Scientist: The target is a putative pterin-4-alpha-carbinolamine dehydratase from Flavobacteriales: MRKKLDDSQIIESLSRLTLDWVLEDGFLKKSFKFKNFDNAIKFIKKVSVKCEEINHHPKWTNIYNTIDIELNTHDINGISELDFKLSEYMNITYNEVESD

The starting nanobody, numbered sequentially like the target, is: QLQLVESGGGLVQAGGSLRLSCTASGFNYLAGWFRQGPGKEREFVASIFWKIPRIYYADSVKGRFTISRDNAKNTLYLQMNSLKSEDTAVYYCATSKRLTGKIPRPDFYDYWGKGTRVTVSS

Here is the predicted structure of the unmutated complex.
Amino acid sequence: MRKKLDDSQIIESLSRLTLDWVLEDGFLKKSFKFKNFDNAIKFIKKVSVKCEEINHHPKWTNIYNTIDIELNTHDINGISELDFKLSEYMNITYNEVESD
Amino acid sequence: QLQLVESGGGLVQAGGSLRLSCTASGFNYLAGWFRQGPGKEREFVASIFWKIPRIYYADSVKGRFTISRDNAKNTLYLQMNSLKSEDTAVYYCATSKRLTGKIPRPDFYDYWGKGTRVTVSS
């Protein structure tokens, strides 16, 4: 069930994320920086499996070892719990990829 | 092009009170007051979320200062009571178009006023 979160719900969810994200211009945003390009690609591959599982996909831009992420729930024109589910999965995946 | 204009500063005796105002063309998520004393770095004073009842104070002003807002007038206030000489500073109003789950540092604020001077005499 996709419901648009209000500002209070968004603030609480932001505070629970293991790595910091921000809301700006209607998008949850984060920039991830990796040790090298290979790790950035590993991140994309792992996260893309999750995106297909939950049928929820980010706007993302990769330049070398940096990936800029923007998340929203387009069909409700807002932020939903799916955006936070995916953002936390990305946080966990980043930490795994950057660990040996 | 967001403009913030502070007012209400001046000279006041220790133990006195002042009310600062900040008028803007619009606030978004977070608004706050900062201050910079002579020879010191700019420091956090108080912040308020523009749309929810969430307020933060620096420990040095808790119980003496009150931040408030009037959303209809796009105005942020700082009521300063029991003023001390240590409160002498230029007071700055600031706002951010970004929302975070933590109290942001000064570099998180996107727009700043030019400041209003408060001098507390003994």

Colleague: All structures and outcomes here are computed predictions, untested by experiment.

Scientist: If Tyr29Glu, Phe49Tyr, Lys97Gln and Gly101Tyr go into the binder, is the complex more or less stable?

Colleague: Less stable, by prediction. Binder Tyr29 and Phe49 originally rest against target Leu23 and Ile11, respectively. The mutant cannot be placed reliably, so the cause is unclear. The starting design remains our reference, the best so far.

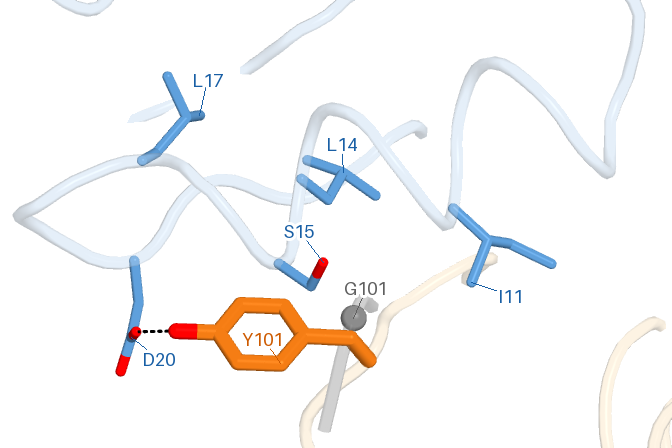
Gly101Tyr near target Ile11, Leu14 and Ser15, with the old side chain gray, the new orange and target residues blue. Here and below, any dashes link polar atoms that lie close in one sampled model; only those that persist from model to model count as bonds in the text.

Scientist: Would Ile52Leu, Arg54Val and Phe108Trp be a step backward?

Colleague: No, the prediction is more like standing still. Binder residue 52 shifts from target Ser8 and Ile11 to Asp7, residue 54 leaves target Ile11, and residue 108 leaves target Val22. Perhaps in compensation, binder Arg98 gains a salt bridge to target Glu24, and binder Leu99 reaches target Asp7 and Ile10. The reference stays.

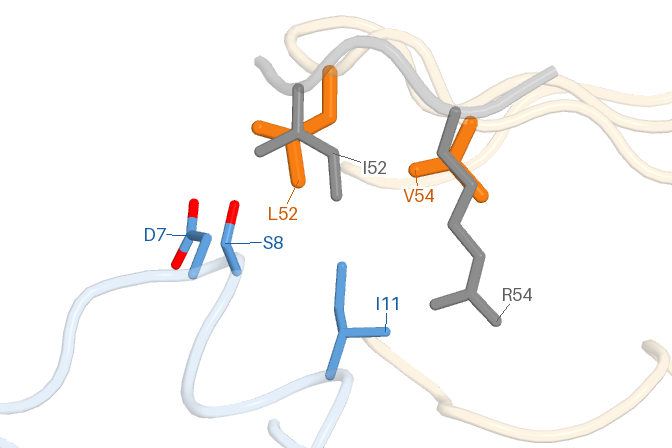
Ile52Leu and Arg54Val beside target Asp7, Ser8 and Ile11.

Scientist: Should I expect Lys51Thr, Ile52Val and Lys102Arg to boost binding?

Colleague: Yes, a boost is predicted. Binder Thr51 hydrogen-bonds to target Asp7, which lysine only grazed, and Val52 adds that aspartate to its contacts with target Ser8 and Ile11. Binder Arg102 keeps the salt bridge to target Asp20 and, with more donors than lysine, hydrogen-bonds to the target backbone at Ser15 and Leu17. Any of these may help, and this mutant becomes the reference.

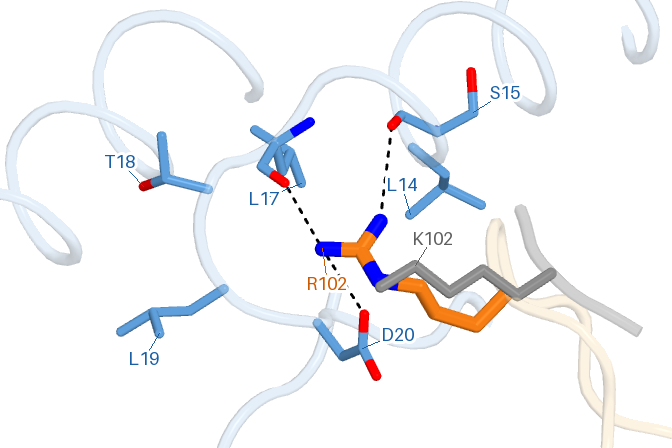
Lys102Arg beside target Ser15, Leu17 and Asp20.

Scientist: Can the Ala31Leu, Gly101Thr and Pro106Leu mutant out-bind the reference?

Colleague: No, it is predicted to fall short. Binder Thr101 settles against target Leu14 and Ser15, which glycine only brushed, while binder Arg102 loses both hydrogen bonds to the target backbone. Binder positions 31 and 106 make no lasting target contact, though leucines there might disturb the nanobody's own shape.

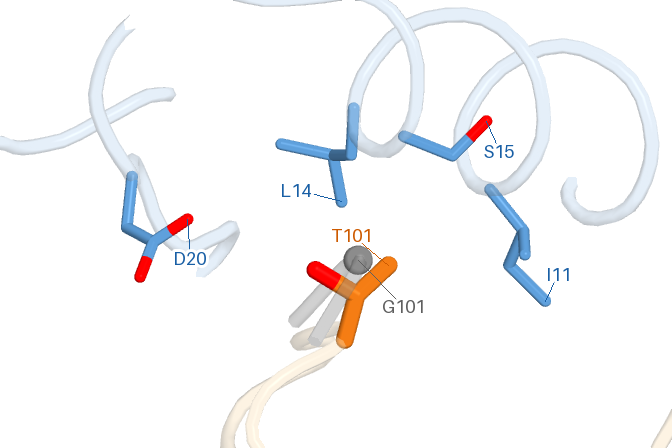
Gly101Thr near target Ile11, Leu14, Ser15 and Asp20.

Scientist: With Phe49Tyr, Gly101Thr, Phe108Thr and Tyr109Phe, is the complex more or less stable?

Colleague: Less stable, as modelled. Binder Thr108 loses phenylalanine's contact with target Val22, and residue 109 stays off the target. Binder Tyr49 keeps target Ile11, Tyr29 gains target Leu23, and Thr101's packing again accompanies the loss of Arg102's backbone bonds. Removing the ring at 108 may hurt, but that substitution is not isolated.

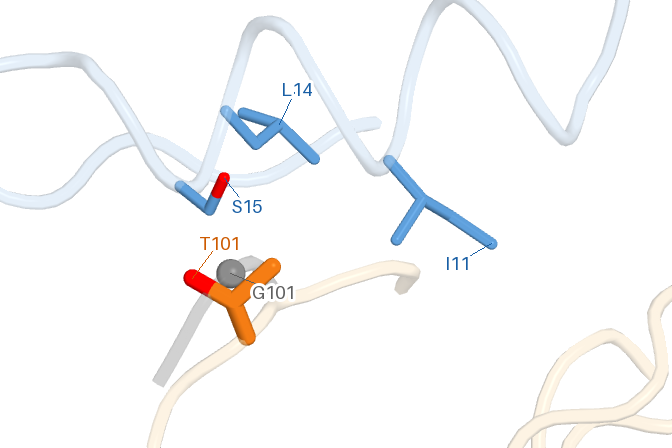
Gly101Thr beside target Ile11, Leu14 and Ser15.

Scientist: Would Phe49Tyr, Ile55Thr, Gly101Thr and Ile103Val set the binder back?

Colleague: No, this is a predicted step forward, and the new reference. Binder Tyr49, Thr101, Tyr29 and Arg102 behave as in the previous mutant, so those backbone bonds appear dispensable. Binder Leu99 gains target Ile10, while Phe108 loosens from target Val22. Neither binder Thr55 nor Val103 steadily touches the target, so contacts do not fully explain the gain.

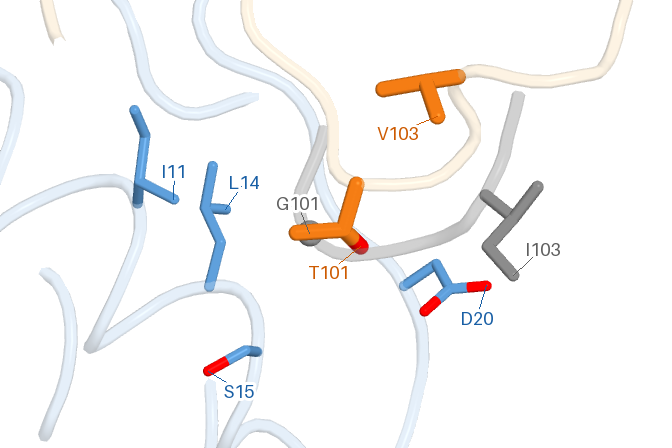
Gly101Thr and Ile103Val with target Ile11, Leu14, Ser15 and Asp20.

Scientist: Should I expect a boost from Tyr29His, Tyr49Asn, Val52Lys and Arg98Tyr?

Colleague: No, expect a steep decline, with no dependable binding arrangement. In the reference, these four binder residues cover target Ile11, Val22, Leu23 and their neighbours. Putting more polar side chains at three of those positions plausibly spoils the hydrophobic fit.

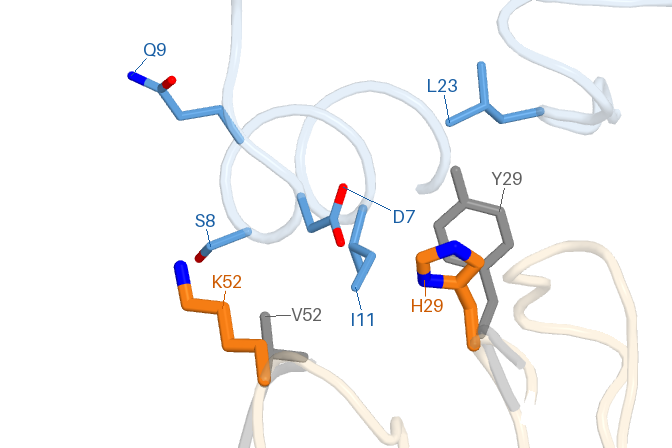
Val52Lys and Tyr29His, overlaid on the earlier pose, near target Asp7, Ser8, Ile11 and Leu23.

Scientist: Can Arg54Ile, Lys97Asn and Leu99Trp beat the reference?

Colleague: No, the mutant falls far short in the predictions, and its placement is uncertain. It removes binder Lys97's salt bridge to target Glu24. It also replaces binder Leu99, which nestles among target Ile10, Ile11 and Leu23, where tryptophan may be too bulky.

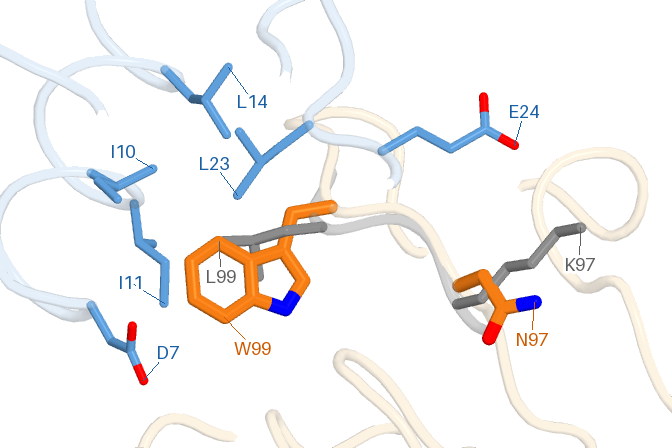
Leu99Trp and Lys97Asn near target Ile10, Ile11, Leu23 and Glu24.

Scientist: Would Thr51Arg, Val52Asn, Arg54Phe and Thr100Phe make the complex more or less stable?

Colleague: Much less stable, by prediction. Binder Arg51 loses threonine's hydrogen bond to target Asp7 despite its complementary charge, and Asn52 leaves that aspartate while bonding to target Ser8. Binder Phe54 keeps target Ile11 and Phe100 gains target Val22, yet these do not suffice. Short side chains seem to fit better beside target Asp7.

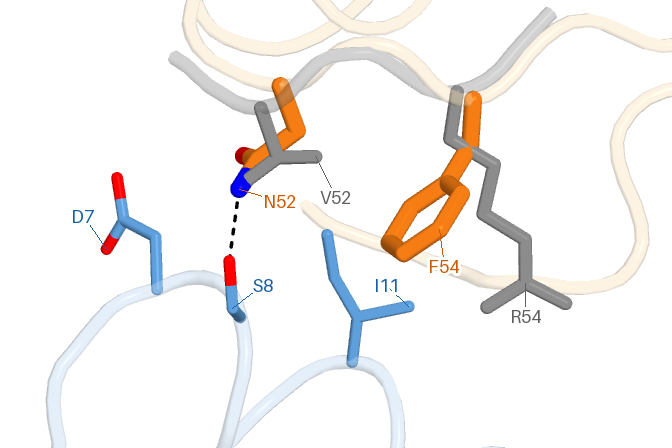
Val52Asn and Arg54Phe beside target Asp7, Ser8 and Ile11.

Scientist: Would Tyr49Asn, Arg98Thr, Leu99Pro and Thr101Tyr be a step backward?

Colleague: Yes, predicted binding worsens sharply, and no convincing pose emerges. All four original binder residues lie against the target, with Leu99 also making a backbone-to-backbone hydrogen bond to target Leu23. Proline lacks an amide hydrogen and constrains the loop, so it could disrupt that pairing.

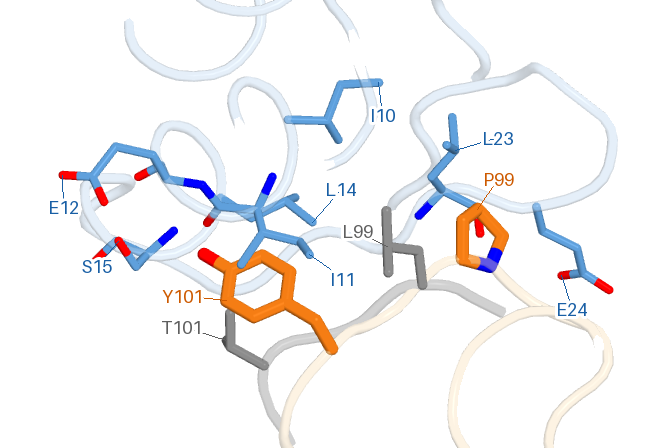
Leu99Pro and Thr101Tyr, overlaid on the earlier pose, near target Ile11, Leu14, Ser15 and Leu23.

Scientist: Should Trp50Lys, Thr51Ser, Val52Leu and Thr101Val boost binding?

Colleague: No, expect a decline. Binder Ser51 and Val101 preserve their predecessors' contacts, but Leu52 loses target Asp7. Binder residue 50 has no steady target contact either way, so any cost of losing its tryptophan is probably indirect.

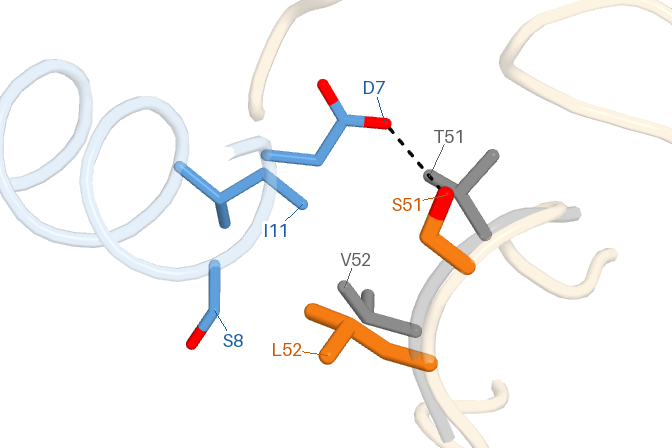
Val52Leu and Thr51Ser beside target Asp7, Ser8 and Ile11.

Scientist: Can the Tyr49Met, Val52His, Arg54Phe and Leu99Tyr mutant out-bind the reference?

Colleague: No, it is computed to fall far short. All four residues still touch target Ile11, but binder His52 loses target Asp7. Binder Tyr99 keeps its backbone bond while trading packing against target Ile10 and Leu23 for Leu14. Binder Phe108 regains target Val22, but a poorer fit at 52 and 99 may outweigh that.

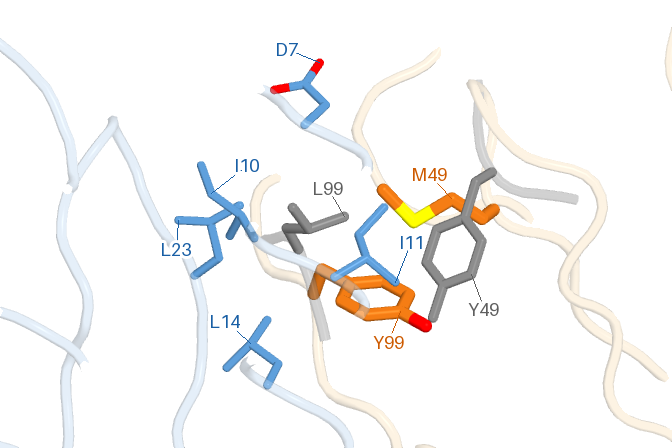
Leu99Tyr and Tyr49Met near target Ile10, Ile11, Leu14 and Leu23.

Scientist: If Tyr29Met, Arg98Asn, Thr100Leu and Phe108Trp go in, is the complex more or less stable?

Colleague: Far less stable, as modelled. The reference sets binder Tyr29 against target Leu23 and binder Arg98 along target Val22 and Glu24, while the other two only skim the surface. Losing that cover may matter, but without a trustworthy pose the cause stays open.

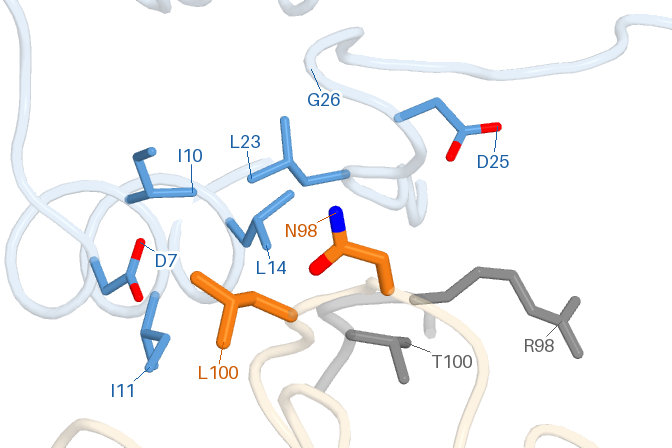
Thr100Leu and Arg98Asn, overlaid on the earlier pose, near target Ile11, Leu14 and Leu23.

Scientist: Would Thr51Ser, Arg98Tyr and Arg102Asp be a step backward?

Colleague: Yes, predicted binding worsens. Binder Ser51 and Tyr98 retain the existing contacts, whereas Asp102 replaces the salt bridge to target Asp20 with two neighbouring negative charges. Repulsion is the likeliest explanation.

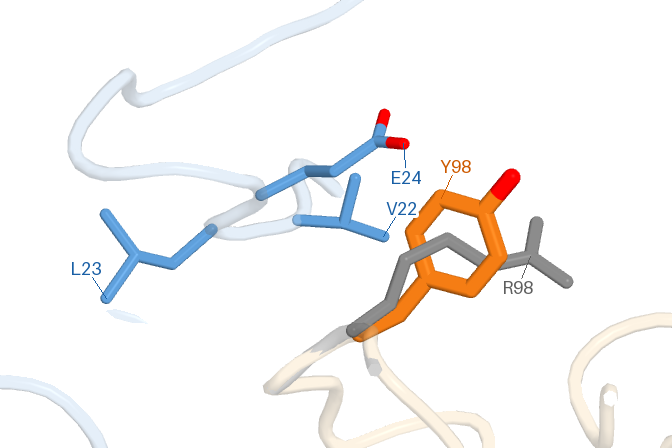
Arg98Tyr beside target Val22, Leu23 and Glu24.

Scientist: Should I expect Ala31Leu, Arg54Ile and Arg102Leu to strengthen binding?

Colleague: No, expect it to weaken. Binder Leu102 still touches target Asp20 but cannot form a salt bridge. Binder Ile54 only grazes target Ile11, Val52 loses target Asp7 and Ile11, and Leu31 stays out of contact. Both lost charge pairing and looser packing could contribute.

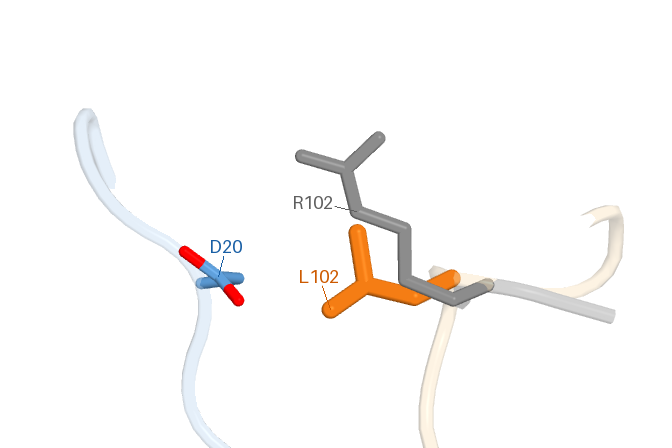
Arg102Leu beside target Asp20.

Scientist: Can Thr51Asn, Lys97Tyr, Arg98Leu and Thr101Leu outdo the reference?

Colleague: No, the prediction puts this mutant far behind. Binder Tyr97 loses the salt bridge to target Glu24, Leu98 loses target Val22, and Asn51 hydrogen-bonds to target Asp7 without packing there. Binder Leu101 keeps threonine's contacts and Tyr29 gains target Asp7, but Arg102 loses its packing against target Asp20. The losses probably add up.

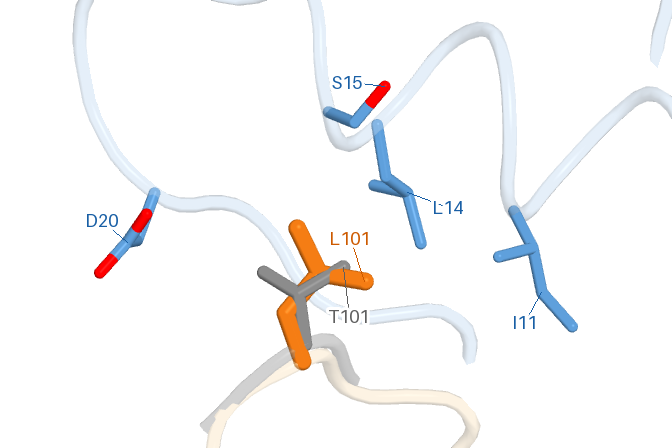
Thr101Leu near target Ile11, Leu14, Ser15 and Asp20.

Scientist: With Arg54Glu, Pro104Arg and Asp107Glu, is the complex more or less stable?

Colleague: More stable, by prediction, so this becomes the reference. Binder Glu54 only brushes target Ile11, where arginine lay against it, and residues 104 and 107 make no steady target contact. Binder Phe108 regains target Val22, perhaps through a shift in its loop, but the contacts explain little else.

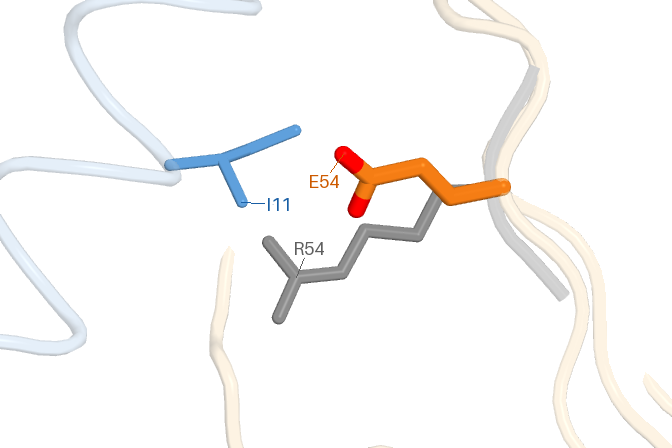
Arg54Glu beside target Ile11.

Scientist: Would Tyr29Leu, Leu99Met and Thr101His set the binder back?

Colleague: Yes, predicted binding worsens greatly. Binder Leu29 loses target Leu23, and Val52 loses target Ile11. Binder Met99 adds target Asp7, while His101 exchanges target Leu14 for packing and a hydrogen bond with target Asp20. New contacts with acidic residues apparently cannot replace the hydrophobic ones.

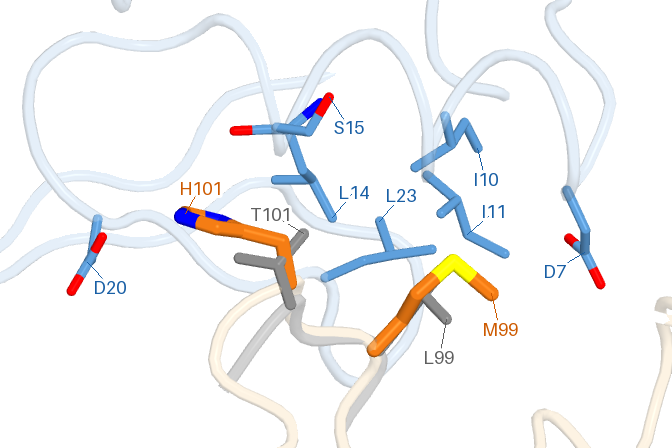
Leu99Met and Thr101His near target Asp7, Ile11, Ser15, Asp20 and Leu23.

Scientist: Which design comes out best overall?

Colleague: The one combining Lys51Thr, Ile52Val and Lys102Arg, then Phe49Tyr, Ile55Thr, Gly101Thr and Ile103Val, then Arg54Glu, Pro104Arg and Asp107Glu. It is predicted to be far better than the start, with moderate confidence in its interface.

Its sequence is: QLQLVESGGGLVQAGGSLRLSCTASGFNYLAGWFRQGPGKEREFVASIYWTVPETYYADSVKGRFTISRDNAKNTLYLQMNSLKSEDTAVYYCATSKRLTTRVRRPEFYDYWGKGTRVTVSS

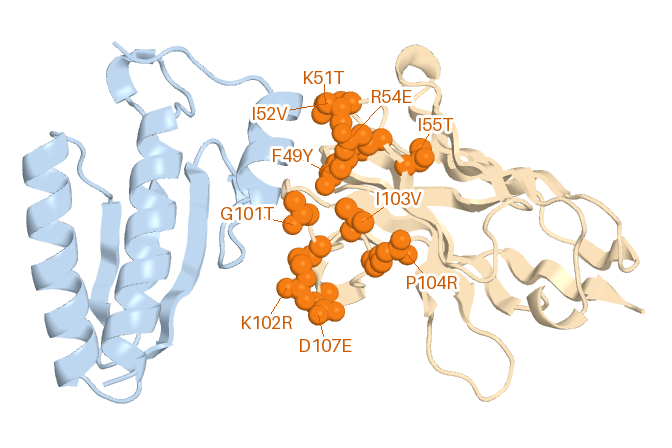
The final complex, with the target pale blue, the binder pale orange and side chains that differ from the start as orange spheres.

Scientist: What does this target want from a binder?

Colleague: The predictions favor close cover of its hydrophobic helix and strand residues, although grouped substitutions make each preference an inference. At the centre, binder Leu99 meets target Ile10, Ile11 and Leu23 and pairs with the strand's backbone. Around it, they favor aromatic binder residues: Tyr29 on target Leu23, Tyr49 on target Ile11 and Phe108 on target Val22. Compact side chains suit the helix, with binder Thr51 and Val52 at target Asp7, and binder Thr101 at target Leu14 and Ser15. Positive binder Lys97 and Arg102 pair with target Glu24 and Asp20, respectively, while binder Arg98 lies along the strand.

In the binder, the predictions argue against proline or large rings at 99, long side chains at 51, and giving up the tyrosines at 29 and 49 or the positive charges at 97 and 102.